The starting design was a 79-residue minibinder that laid two helices against a largely helical target, a short-chain dehydrogenase from an unclassified Pseudomonas.

Target sequence: MSRFVSVASNFTSHPILHLDAQAPMADLLEFTDVRMRAANNMLKSLACLNANATEDSDLSHFALAAYLLLEPGCAALYILDQRSHAGEALR

Starting design: SLEEILRMQLKLVAESYRRARRLGMDESSIKASLGQIKIIVHLLARGKQLSREFVERIARAADADDEEALEELLEEVLS

In silico complex, binder last:
Amino acid sequence: MSRFVSVASNFTSHPILHLDAQAPMADLLEFTDVRMRAANNMLKSLACLNANATEDSDLSHFALAAYLLLEPGCAALYILDQRSHAGEALR
Amino acid sequence: SLEEILRMQLKLVAESYRRARRLGMDESSIKASLGQIKIIVHLLARGKQLSREFVERIARAADADDEEALEELLEEVLS
Repeated sequence: MSRFVSVASNFTSHPILHLDAQAPMADLLEFTDVRMRAANNMLKSLACLNANATEDSDLSHFALAAYLLLEPGCAALYILDQRSHAGEALR
Repeated sequence: SLEEILRMQLKLVAESYRRARRLGMDESSIKASLGQIKIIVHLLARGKQLSREFVERIARAADADDEEALEELLEEVLS
């Protein structure tokens, strides 16, 4: 696995964002956890919005923001998965 | 569109759930992924992209942490 792993994105053809795949396992775990929880909390808030008073374009902005947190969060999970299979302890 | 974003998000969360399970991550992390799946399919049902019956099947699988059932149901949505 390369030192720097690109974050695949549905919104760019060239990978701009890269993660340090050699970062401490605990830091990668925290990186993933923060982003997954933030995205989840945004979606919870979105689900509470009154659909009749909220336009689809506004909902799309919130959903997109949550999604953009997931892309790097999921990439960090991929790195954790690869390093764990290579024998590194999660903690 | 909102539907397109939600479907992309569901794909990433489903993958995150599988990886978190395989890694043996904490119950709270796994439950966060399951909760997110339930919210996304609820929003898709509100936009009439999924039936209420289908959402209830996913919710039951998620509440039971039934990985096999959940994966089968999610494949139908993401295919």

The binder's first helix ran along the target from L59 to D81, with mostly nonpolar contacts and salt bridges at the far end. Its second helix lay against the target's R37 to A47. All structures and binding changes here were computed, not measured. Replaced residues are the binder's, and the residues they touch are the target's.

## Trial 1

L12K/M25S/L34M replaced L12, which lay against Y67, L70, E71 and C74, M25, which touched L77, and L34, which had no steady partner. The variant was a much poorer predicted binder. It had no reliable pose, so the cause was unclear, though two nonpolar contact residues had turned polar.

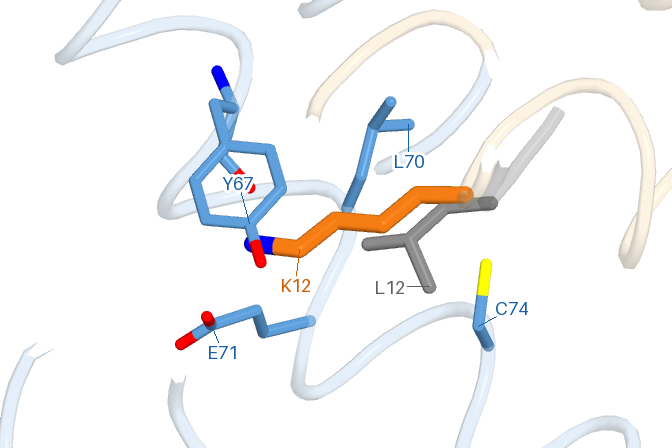
L12K overlaid on the earlier pose near Y67, L70, E71 and C74, with the old side chain gray, the new one orange and target residues blue. Here and below, any dashes link polar atoms that lie close in one sampled model; the description keeps to bonds found in a majority of the models.

## Trial 2

L2Q/Q9N changed L2, which met L59 and S60, and Q9, which rested on A66, Y67 and L70. Predicted binding was about the same. Q2 only grazed its partners, but N9 hydrogen-bonded to the backbone of A63 and Y67, possibly compensating.

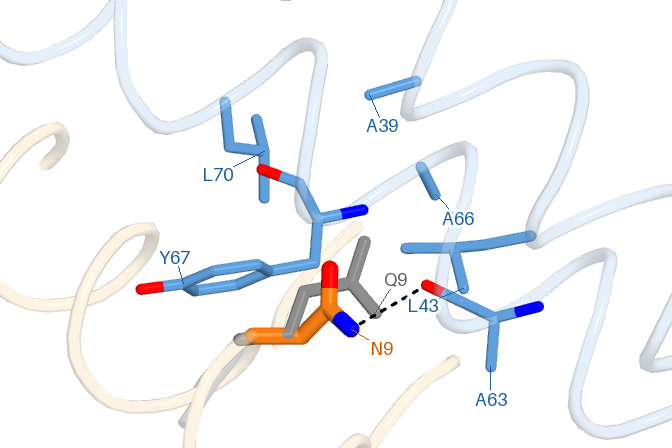
Q9N near A63, A66, Y67 and L70.

## Trial 3

L12H/M25F put rings in place of the leucine beside Y67 and the methionine on L77. This was expected to hurt. H12 hydrogen-bonded to Y67 but lost E71, while F25 reached L29, L77 and L90. Contacts lost elsewhere, including the binder's M8 with F11, may have outweighed these gains.

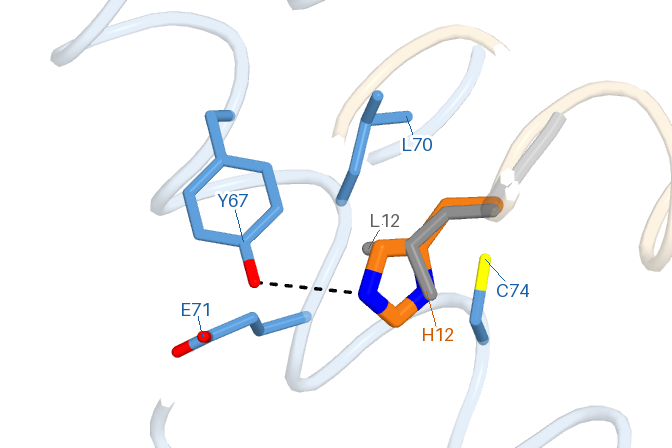
L12H among Y67, L70, E71 and C74.

## Trial 4

L12F/D26A changed the same leucine and a loop aspartate with no steady contact. The result was a far poorer predicted binder, with no dependable pose. A rigid ring may fit badly at position 12, although D26A could also have contributed.

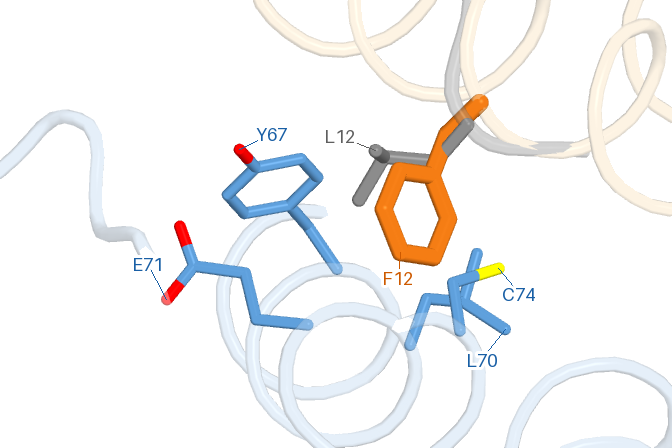
L12F among Y67, L70, E71 and C74.

## Trial 5

R22I/Q36G/R46K replaced R22, salt-bridged to D81, Q36, lying on A39, N40 and L43, and R46, hydrogen-bonded to the backbone of A47. Together they were expected to hurt badly. No pose could be trusted; losing the salt bridge and placing flexible glycine in a helix were both plausible causes.

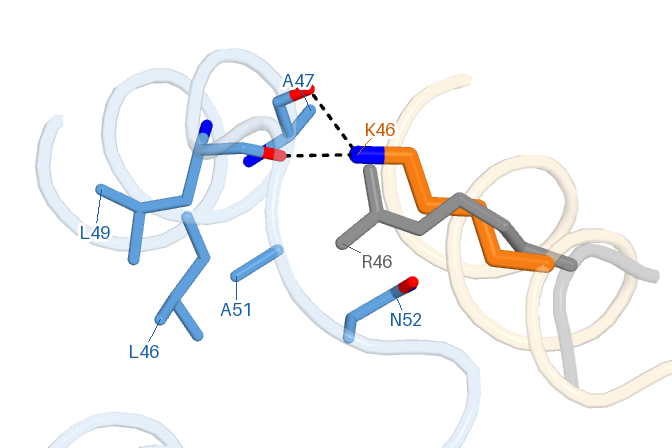
R46K near L46, A47 and L49.

## Trial 6

L12Y/G35R enlarged the leucine between Y67 and C74 and a glycine that grazed N40. This made a much poorer predicted binder. The pose was again uncertain, and either larger side chain might have crowded the interface.

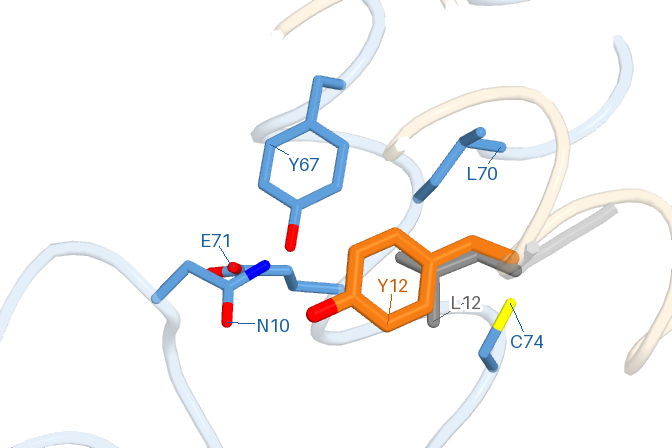
L12Y overlaid on the earlier pose near Y67, L70, E71 and C74.

## Trial 7

S16A/A20V changed S16, which brushed M36, C74 and L77, and A20, which had no steady partner. The pair was expected to help and became the working design. A16 kept the same light contacts, while V20 reached L77. That added nonpolar packing and alanine's preference for helices may both have mattered.

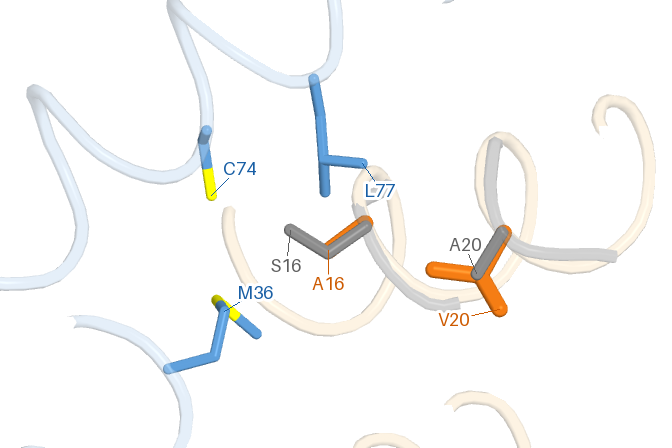
S16A and A20V beside M36, C74 and L77.

## Trial 8

R22L/Q36N/L43N altered R22, paired with D81, Q36, which touched N40 and L43 and bonded to the backbone of M36, and the binder's L43, resting on L46 and A47. The variant was a poorer predicted binder. L22 had no steady contact, N36 kept only N40, and N43 barely reached the target, so any of the three could have been responsible.

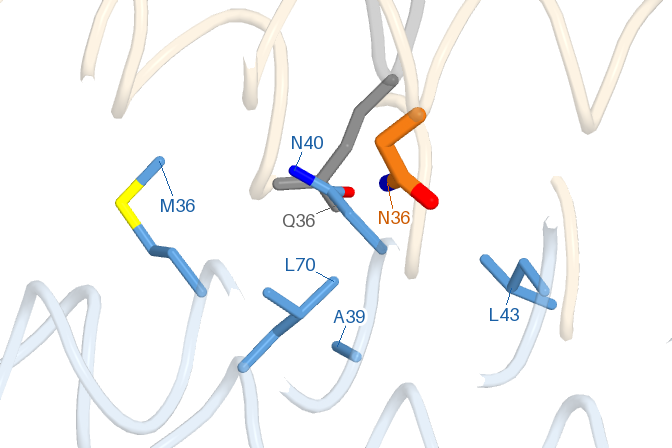
Q36N near M36, N40 and L43.

## Trial 9

M8F/L12Y/Q36M replaced M8, set against N10, F11 and Y67, along with L12 on the Y67 to C74 patch and Q36 beside N40. These were expected to hurt considerably. Both rings kept the old partners, and M36 of the binder packed more widely but lost the hydrogen bond. The contacts did little to explain so large a drop.

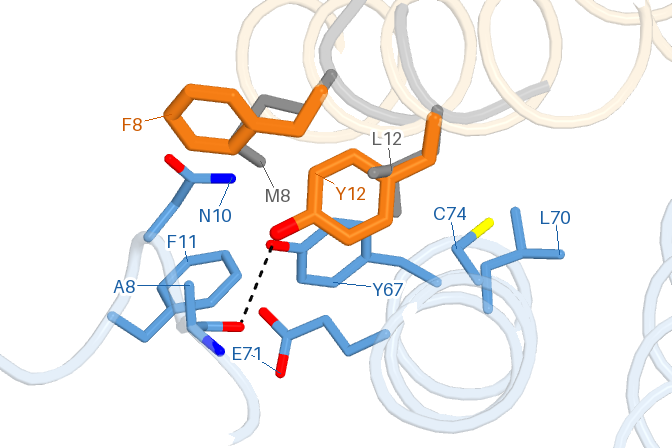
L12Y and M8F near N10, F11, Y67, L70 and C74.

## Trial 10

E27Y/L34M changed two residues with no steady target contact. A better predicted binder resulted, and it became the working design. The pose shifted, with Y27 lying on L29, L80 and L90 and M34 meeting M36. Covering those leucines with a ring probably helped, though the two replacements were not separated.

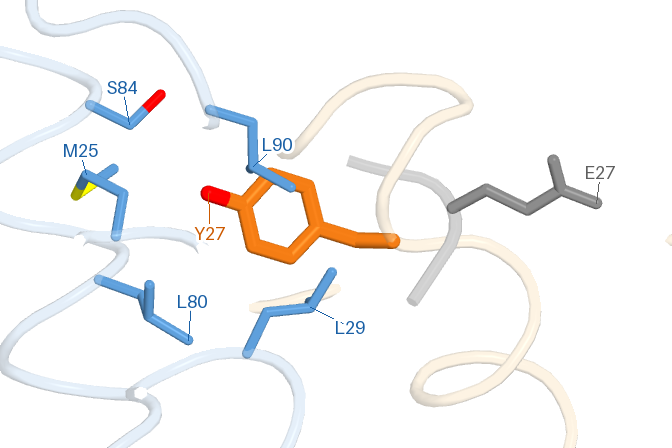
E27Y near L29, L80 and L90, with the old binder overlaid on the new pose.

## Trial 11

L12K/I30V/L43A changed L12, still on its original patch, I30, now against L29, T32 and D33, and the binder's L43, now without a steady partner. The combination was expected to help and was carried forward. K12 kept Y67 and C74, V30 kept T32 and D33, and A43 remained out of contact. New contacts elsewhere, from the binder's R19 to L77 and Q36 to K44, suggested a subtle reseating. Lysine at position 12 was evidently tolerable here, despite trial 1.

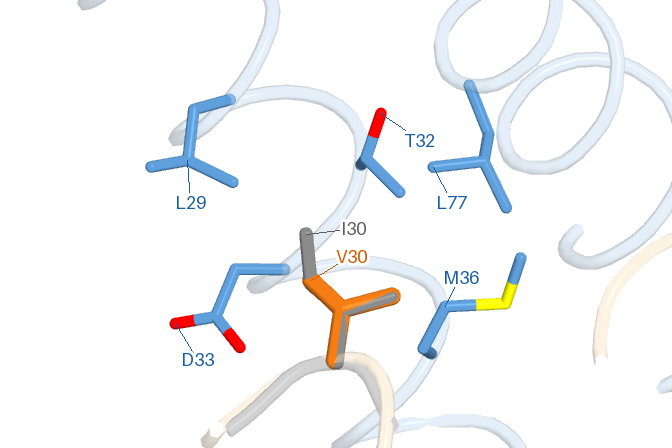
I30V near L29, T32 and D33.

## Trial 12

K12R/L44F enlarged K12, on Y67 and C74, and L44, on L46 and A47. The variant was a far poorer predicted binder. R12 only brushed C74 and Y78, while F44 added L43. The binder's I5 left S60, A63 and L64, suggesting that the extra bulk displaced the first helix.

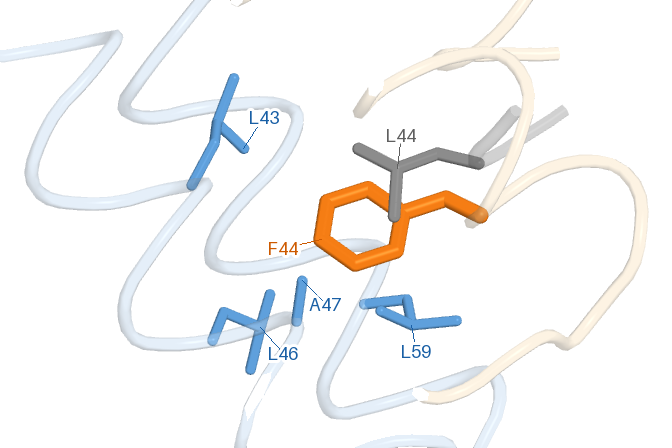
L44F near L43, L46 and A47.

## Trial 13

Q9L/A16S/V20M replaced Q9, which touched Y67 and L70 and bonded to the backbone of A63, A16, which grazed C74 and L77, and V20, on L77. Predicted binding hardly moved. L9 kept only Y67, M20 barely reached L77, and the binder's R19 lost its salt bridge. New packing, including S16 on C74, may have offset this.

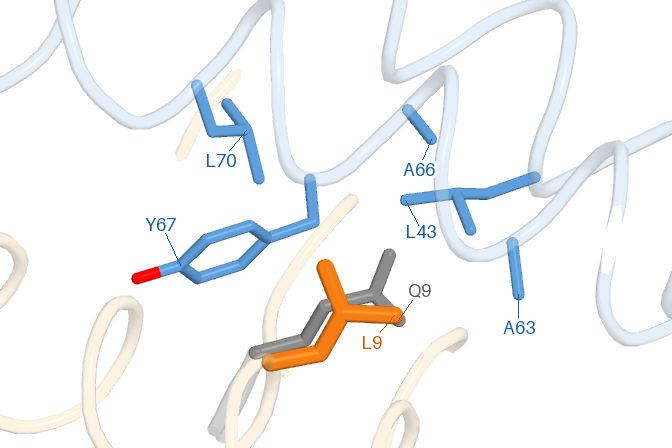
Q9L near A63, Y67 and L70.

## Trial 14

L23A/Y27F trimmed L23, lightly touching L77, D81 and S84, and removed the hydroxyl from Y27, on L29, L80 and L90. This was expected to hurt greatly. A23 lost contact, F27 traded L90 for L77, and the binder's I5 again left its site. The loop may help position the whole first helix.

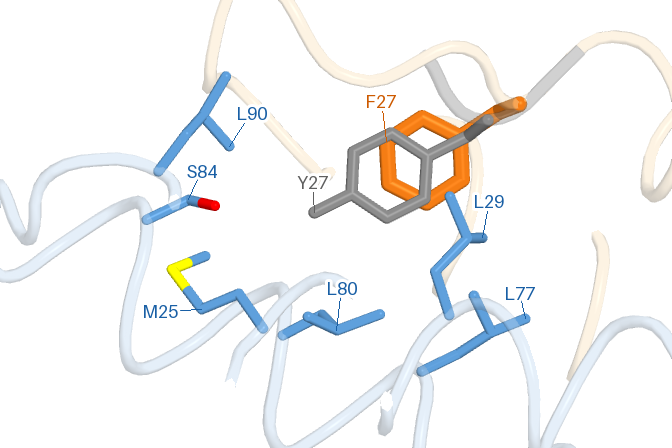
Y27F near L29, L77, L80 and L90.

## Trial 15

D26E/R52E changed D26, against L90, and R52, which grazed C48. The variant was neither a better nor a poorer predicted binder. Both contacts persisted, suggesting that these peripheral positions were tolerant.

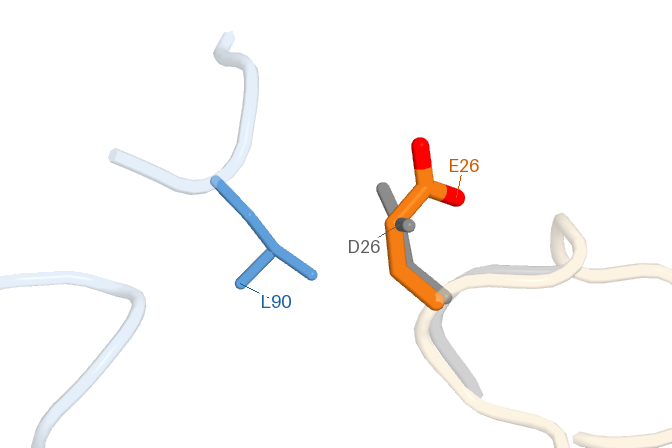
D26E beside L90.

## Trial 16

K12L/I37N restored leucine where lysine touched Y67 and C74, and replaced I37, on N40 and L43. The expected effect was negligible. L12 regained L70 and E71, and N37 hydrogen-bonded to N40, but the binder's Q36 lost its packing on N40 and K44. Gains and losses may have cancelled.

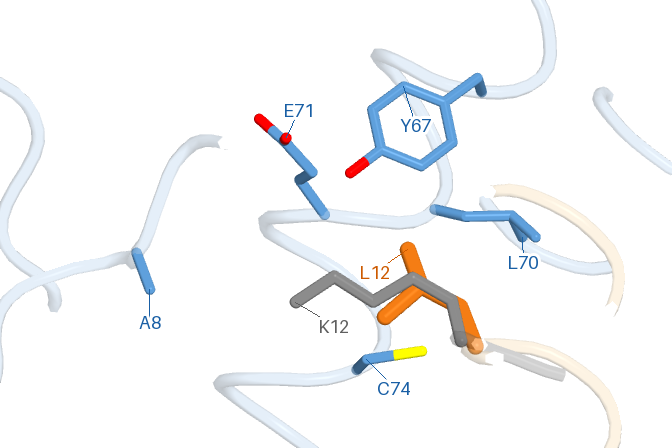
K12L among Y67, L70, E71 and C74.

## Trial 17

M8A/Q36T shortened M8, on N10, F11 and Y67, and Q36, now hydrogen-bonded to N40 and K44. The outcome was a much poorer predicted binder. A8 had no steady contact, T36 packed without either hydrogen bond, and the binder's I5 slipped off S60 and A63. Both positions probably needed more reach.

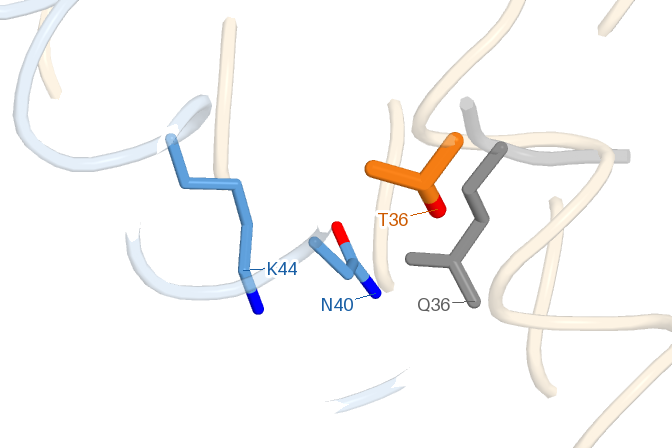
Q36T beside N40 and K44.

## Trial 18

R19M/S33V changed R19, which lay on L77 and Y78 and paired with D81, and S33, on M36. Predicted binding stayed about level. M19 kept the packing without the salt bridge, and V33 added R37 and N40, perhaps making up the difference.

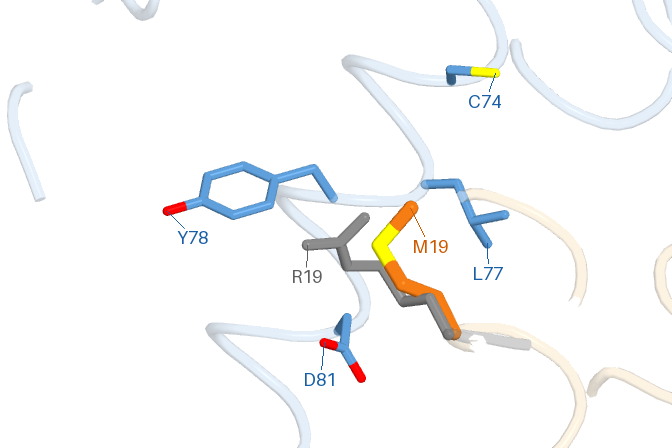
R19M near L77, Y78 and D81.

## The resulting design

The best design came from trial 11 and carried L12K/S16A/A20V/E27Y/I30V/L34M/L43A. It was a far better predicted binder than the start, with a confidently modelled interface.

Final design: SLEEILRMQLKKVAEAYRRVRRLGMDYSSVKASMGQIKIIVHALARGKQLSREFVERIARAADADDEEALEELLEEVLS

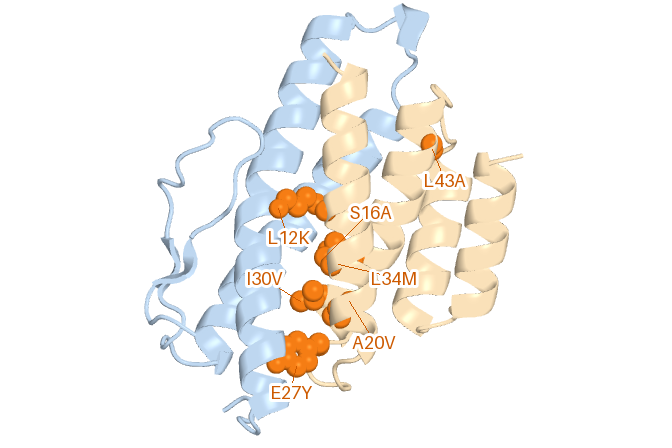
The whole complex, with the target pale blue, the binder pale orange and side chains that differ from the start as orange spheres.

## What the target wants

Along the binder's first helix, the predictions favored I5 seated on the target's S60, A63 and L64, and flexible methionine at position 8 against its F11 and Y67. Position 12 accommodated leucine or lysine, while every variant with a ring or arginine there fared worse. Near the target's D81, variants replacing the binder's R22 were poorer predicted binders, whereas R19 could give way to methionine.

The predictions also favored covering the target's nonpolar L29, L77, L80, L90 and M36, using valine at binder position 20, tyrosine at 27 and methionine at 34. On the second helix, they favored glutamine at 36, long and polar enough to bond with the target's N40 and K44, with aliphatic residues at 40 and 44 beside its L43 to A47.

Changes to avoid, on these predictions, included shortening binder positions 8 or 36, trimming L23 and Y27 together, and anything that unseated I5. Every trial combined replacements, so these preferences remain inferences about individual positions.